Scientist: The target is a Pseudonocardiaceae protein containing a bifunctional DNA primase/polymerase N-terminal domain.

Target: MSVDHDLGTKRPTSTPVDYRRTFGWPVHWRNGTLNFVIGAGIGAVAVPRARAEQVLENLARQGCRGPALSVPTKHGSVVIFLVEADILGSDAEFLPRDVRVLTAGTSIPMPGTHGPADLARWIVPPDPQQRWLPSLTAVLAAIRSAGRYR

Starting nanobody: QVQLVETGGGLVQAGGSLRLSCAASGSLSGIYSVGWFRQAPGKEREFVATIRWSDGSTYYADSVKGRFTISRDNGKNMVYLQMHSLKPEDTAIYYCAAIGYVDEDTMEPYTYWGQGTQVTVSS

The predicted pose of the binder on its target:
Amino acid sequence: MSVDHDLGTKRPTSTPVDYRRTFGWPVHWRNGTLNFVIGAGIGAVAVPRARAEQVLENLARQGCRGPALSVPTKHGSVVIFLVEADILGSDAEFLPRDVRVLTAGTSIPMPGTHGPADLARWIVPPDPQQRWLPSLTAVLAAIRSAGRYR
Amino acid sequence: QVQLVETGGGLVQAGGSLRLSCAASGSLSGIYSVGWFRQAPGKEREFVATIRWSDGSTYYADSVKGRFTISRDNGKNMVYLQMHSLKPEDTAIYYCAAIGYVDEDTMEPYTYWGQGTQVTVSS
Repeated sequence: MSVDHDLGTKRPTSTPVDYRRTFGWPVHWRNGTLNFVIGAGIGAVAVPRARAEQVLENLARQGCRGPALSVPTKHGSVVIFLVEADILGSDAEFLPRDVRVLTAGTSIPMPGTHGPADLARWIVPPDPQQRWLPSLTAVLAAIRSAGRYR
Repeated sequence: QVQLVETGGGLVQAGGSLRLSCAASGSLSGIYSVGWFRQAPGKEREFVATIRWSDGSTYYADSVKGRFTISRDNGKNMVYLQMHSLKPEDTAIYYCAAIGYVDEDTMEPYTYWGQGTQVTVSS
């Protein structure tokens, strides 16, 4: 499954997506960037870019592909996968040390305010026609499959 | 920790040119990019141009491509916005911003803003 459509050179437009109206996501403006607060049944998992490509492939094969965005850190880019938080997740065990399930209340930057100057960029943009997120459990399984070697 | 001071704003006729400067004090070692943003009366702040600190790559809003050039002076911690072919629509307060890498533990960005410099383009 192709990630970007062939028409889809990512334009460096600064046109914001109305995340609150379209998806019900709690976004707010902070320090000149649009941010999303993790919580209310929505979680996130941060995965280094080096692992993220295989994770995306695994999710696609499983039919569990959901929104994923990239942010720069001092040690390289990190891909953040948005997930539906499971009520029964005991979910941090046996994860690679460089993978983190983000804590509720964490504020992450969101694309759509400043184009290429945005810290965050969609790798897999959210779909207005399919608003469900993959489960945390499914995403962690895809990560473990991608990380059979460390 | 990073302080930014913009200079070079002013009144200019349409079609004219202006050069904005941004002086950074403090360490830029944690900075991912430095850029220019602008805010016209009654509008939201919008992206103009940015330069990635690691490799010097530049990016521009569509509305300024071909007219504006962002550049930097590595030795002086200075960033410039050279503006040509100015239009009344370019009238705004122009802000320099230094955008830090996202913190790996908190996922919080660190962004530093200058106080802005006014650019007014008359017809």

What is the site like?

Colleague: It spans strands and loops, mixing nonpolar and basic side chains. Numbering is sequential along each chain. Every structure and binding effect here is computed, not measured.

Scientist: With the starting design as the reference, does Tyr101Ala/Thr106His bind better?

Colleague: No, it is predicted to bind worse. In CDR3, Tyr101 lies against target Pro72, Thr73 and Lys74, whereas alanine reaches only Lys74. Binder His106 finds no lasting contact, and the pose shifts.

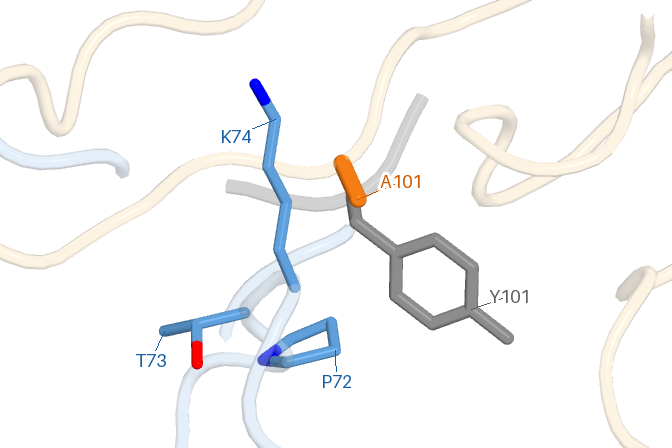
Tyr101Ala beside target Pro72, Thr73 and Lys74, with the old side chain gray, the new orange and the target blue. Only one of the repeated predictions is pictured each time, with dashes for its possible hydrogen bonds; the description keeps to bonds found in a majority of the models.

Scientist: What would you anticipate from Gly30Asn/Met107Phe?

Colleague: A predicted improvement, making this the reference. Asn30 in CDR1 rests against target Lys74, which glycine only grazes. In CDR3, Phe107 keeps methionine's contacts with target Leu102 and Ile108, trading target Thr106 for Ala46 and Ile80. A ring plausibly suits that nonpolar patch, though either mutation could contribute.

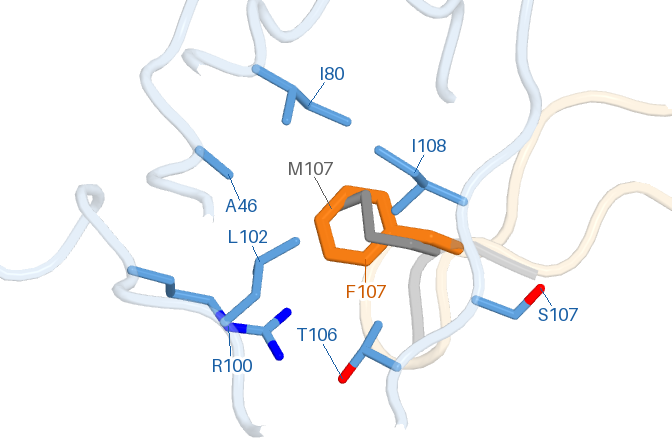
Met107Phe near target Ala46, Ile80, Leu102 and Ile108.

Scientist: Would Phe107Lys/Pro109Glu outcompete the reference?

Colleague: No, it is predicted to lose badly, with no reliable pose. Charges replace both the ring and the CDR3 proline touching target Leu119, probably a poor match for those greasy surfaces.

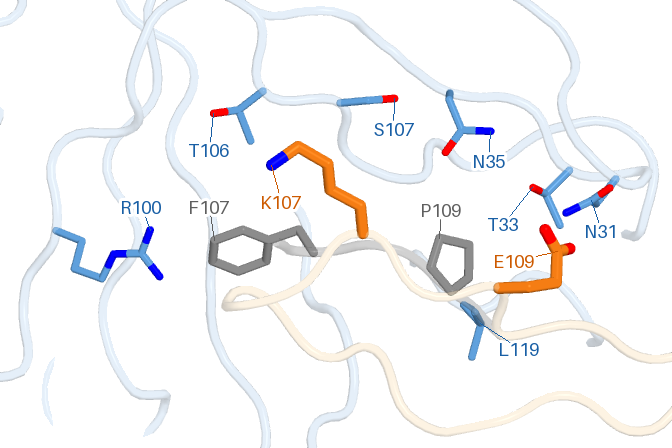
Phe107Lys/Pro109Glu overlaid on the reference pose, near target Arg100 and Leu119.

Scientist: True or false: Asn30Glu/Tyr59Trp and the reference bind about equally?

Colleague: True, as modelled. Glu30 forms a salt bridge with target Lys74, and Trp59 in CDR2 meets target Pro116 as tyrosine does. With no net benefit, the reference stays.

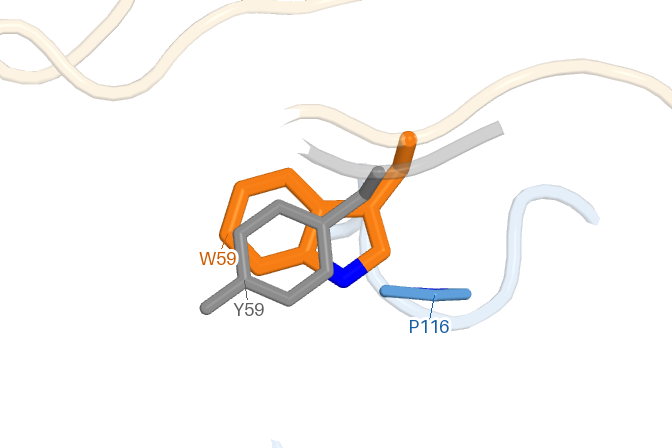
Tyr59Trp beside target Pro116.

Scientist: Is binding preserved with Val102Asn/Glu108Met?

Colleague: No, predicted binding falls sharply and the pose moves. In CDR3, Val102 nestles against target Val71, Pro72 and Leu119, with a backbone hydrogen bond to Pro72; polar asparagine holds none of this. Met108 exchanges a salt bridge with target Arg30 for contact with target Asn35 and Ser107.

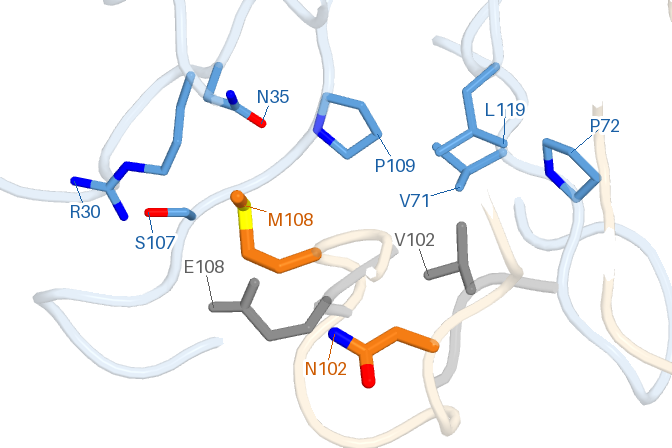
Val102Asn/Glu108Met near target Arg30, Val71, Pro72 and Leu119.

Scientist: Does Tyr32Asp/Thr50Arg give better affinity?

Colleague: No, far poorer predicted affinity, and no dependable pose. Tyr32 in CDR1 covers target Pro72 and Leu119, while Thr50 in CDR2 touches target Ala117. Both replacements bring charge to nonpolar contacts, and arginine may also crowd them.

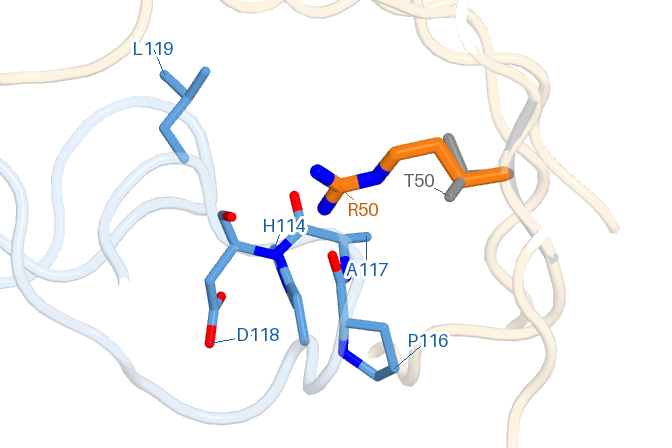
Thr50Arg overlaid on the reference pose, near target Pro116 and Ala117.

Scientist: Does Tyr59Arg/Phe107Tyr bind better?

Colleague: No, worse in the prediction. Arg59 leaves target Pro116 and only skims that loop. Tyr107 retains target Ala46 and Leu102 but loses Ile80 and Ile108, perhaps because its hydroxyl fits poorly there.

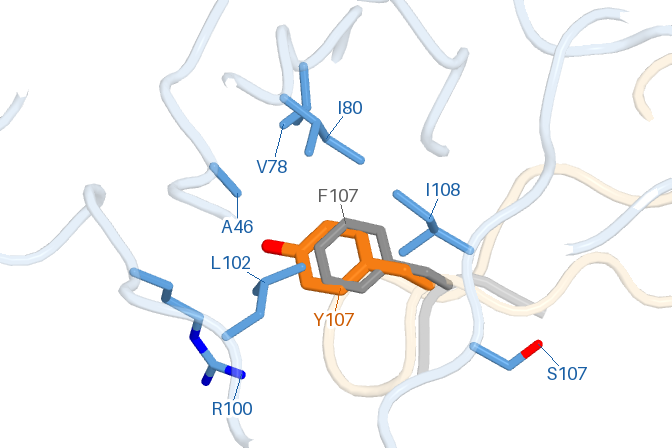
Phe107Tyr near target Ala46, Ile80, Leu102 and Ile108.

Scientist: What would you expect from Thr106Asn/Glu108Asp?

Colleague: A predicted decline. Binder residue 106 remains peripheral, and Asp108 keeps the bridge to target Arg30. Binder Arg52 comes near target Arg121, a possible repulsion, but the mutated residues' contacts don't explain the loss.

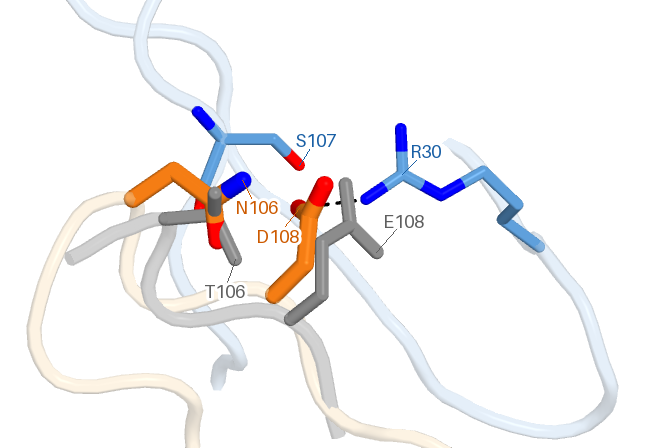
Thr106Asn/Glu108Asp near target Arg30 and Ser107.

Scientist: Would Tyr101Trp/Thr106Val outcompete the reference?

Colleague: No, it is expected to lose by a wide margin. Trp101 meets the same target residues as tyrosine, and Val106 hardly reaches the target. Binder Arg52 again approaches target Arg121, but the contacts leave so large a drop unexplained.

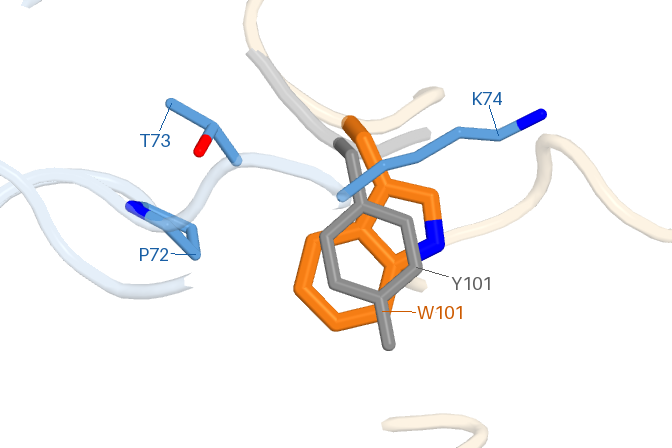
Tyr101Trp beside target Pro72, Thr73 and Lys74.

Scientist: True or false: Tyr59Arg/Pro109Leu binds about as well as the reference?

Colleague: False; it is predicted to bind worse. Arg59 moves from target Pro116 to Ala117 and Asp118. Leu109 adds target Thr33, but binder Val102 loses target Leu119 and the Arg30 bridge breaks. Leucine may be displacing its neighbors.

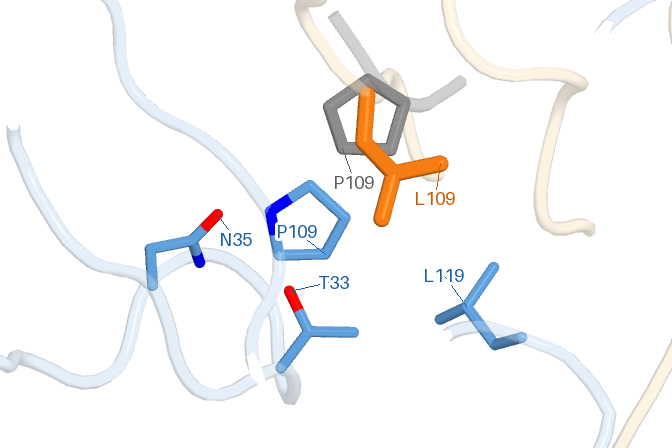
Pro109Leu near target Thr33 and Leu119.

Scientist: Does binding survive Ile99Trp/Tyr101Trp?

Colleague: No, it is greatly reduced in the model, with no trustworthy pose. Ile99 in CDR3 normally touches target Leu119. The bulky indoles may not fit, though Trp101 also features in the earlier large loss, so Trp99 can't be singled out.

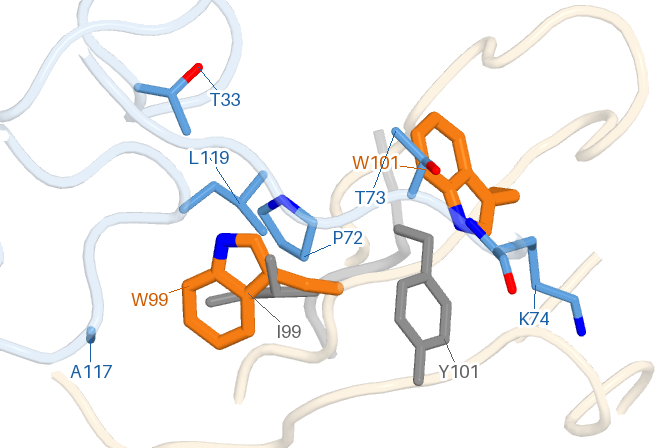
Ile99Trp/Tyr101Trp overlaid on the reference pose, near target Pro72, Lys74 and Leu119.

Scientist: Does Asp105Pro/Phe107Leu give better affinity?

Colleague: No, poorer computed affinity. Pro105 preserves CDR3's backbone hydrogen bond to target Arg100, but Leu107 keeps only target Leu102 from the nonpolar patch. Binder Glu104 also loses a hydrogen bond to target His75. Leucine seems to cover less than the ring.

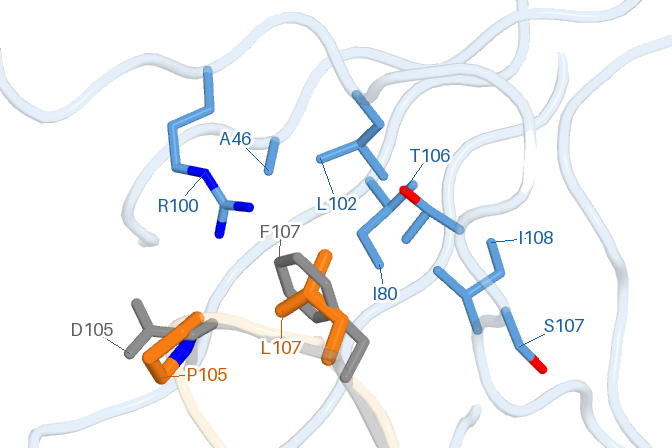
Asp105Pro/Phe107Leu near target Arg100, Ile80 and Leu102.

Scientist: Does the nanobody bind better with Tyr32Ala/Pro109Ser?

Colleague: No, the prediction is worse. Ala32 loses target Pro72 and scarcely reaches Leu119, while Ser109 and binder Val102 both lose Leu119. Uncovering that leucine is a plausible cost.

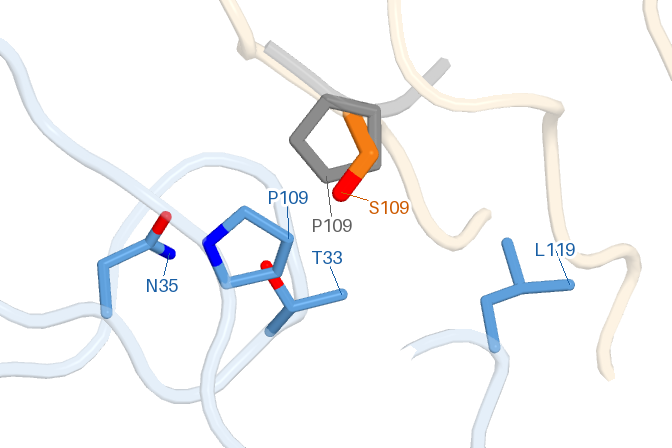
Pro109Ser near target Thr33 and Leu119.

Scientist: What would you anticipate from Glu108Lys/Thr111Ile?

Colleague: An improvement in predicted binding, so this becomes the reference. Lys108 gives up the bridge to target Arg30 and has no stable partner. In CDR3, Thr111 merely brushes target Asn31 and Thr33, whereas Ile111 packs against Thr33 and hydrogen-bonds to Asn31 through its backbone. That closer fit may outweigh the lost bridge.

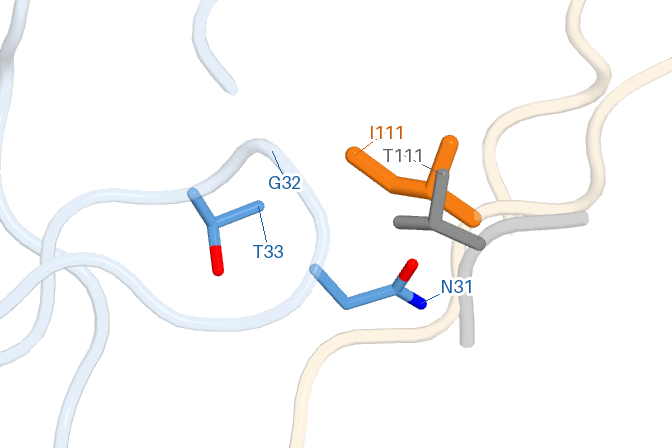
Thr111Ile beside target Asn31, Gly32 and Thr33.

Scientist: Would Ile99Phe/Pro109Ala outcompete that reference?

Colleague: Yes, plausibly; it is predicted to bind better and is carried forward. Phe99 keeps target Leu119 and adds His114 and Ala117. Binder residue 109 switches from target Thr33 to the target's Pro109. Alanine may make room for the ring, but neither mutation is tested alone.

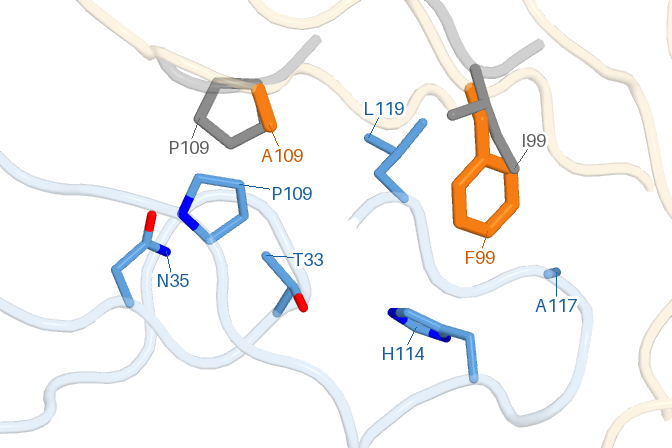
Ile99Phe/Pro109Ala near target Pro109, His114, Ala117 and Leu119.

Scientist: Which design is best overall?

Colleague: That one, carrying Gly30Asn/Ile99Phe/Met107Phe/Glu108Lys/Pro109Ala/Thr111Ile. It has a confidently modelled interface and far better predicted binding than the start.

Final nanobody: QVQLVETGGGLVQAGGSLRLSCAASGSLSNIYSVGWFRQAPGKEREFVATIRWSDGSTYYADSVKGRFTISRDNGKNMVYLQMHSLKPEDTAIYYCAAFGYVDEDTFKAYIYWGQGTQVTVSS

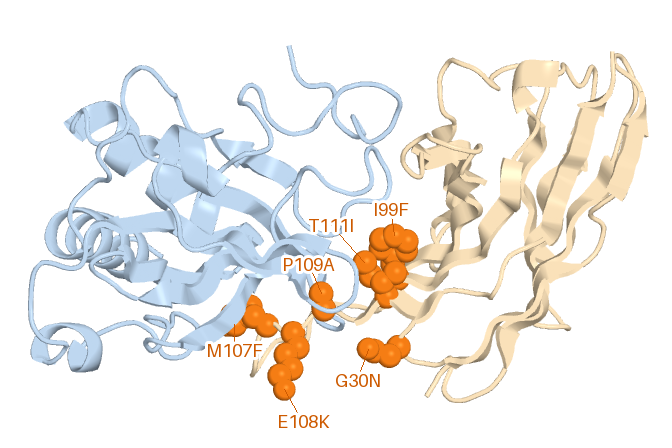
The final complex, with the target pale blue, the binder pale orange and changed side chains as orange spheres.

Scientist: What does this target want from a binder?

Colleague: The predictions favor nonpolar coverage, although paired mutations leave individual credit uncertain. Binder Phe107 suits the patch of target Ala46, Ile80, Leu102 and Ile108. Binder Tyr32, Phe99 and Val102 surround target Leu119, while Tyr101 and Val102's backbone hold the stretch around target Pro72. Framework Phe37 and Phe47 cover the target's His114 to Ala117 loop. The best design also has small alanine at 109 and nonpolar isoleucine at 111.

The predictions disfavor charges at those nonpolar contacts, asparagine at binder position 102, alanine at 32, alanine or tryptophan at 101, and arginine at 59. Salt bridges to target Lys74 and Arg30 appear dispensable.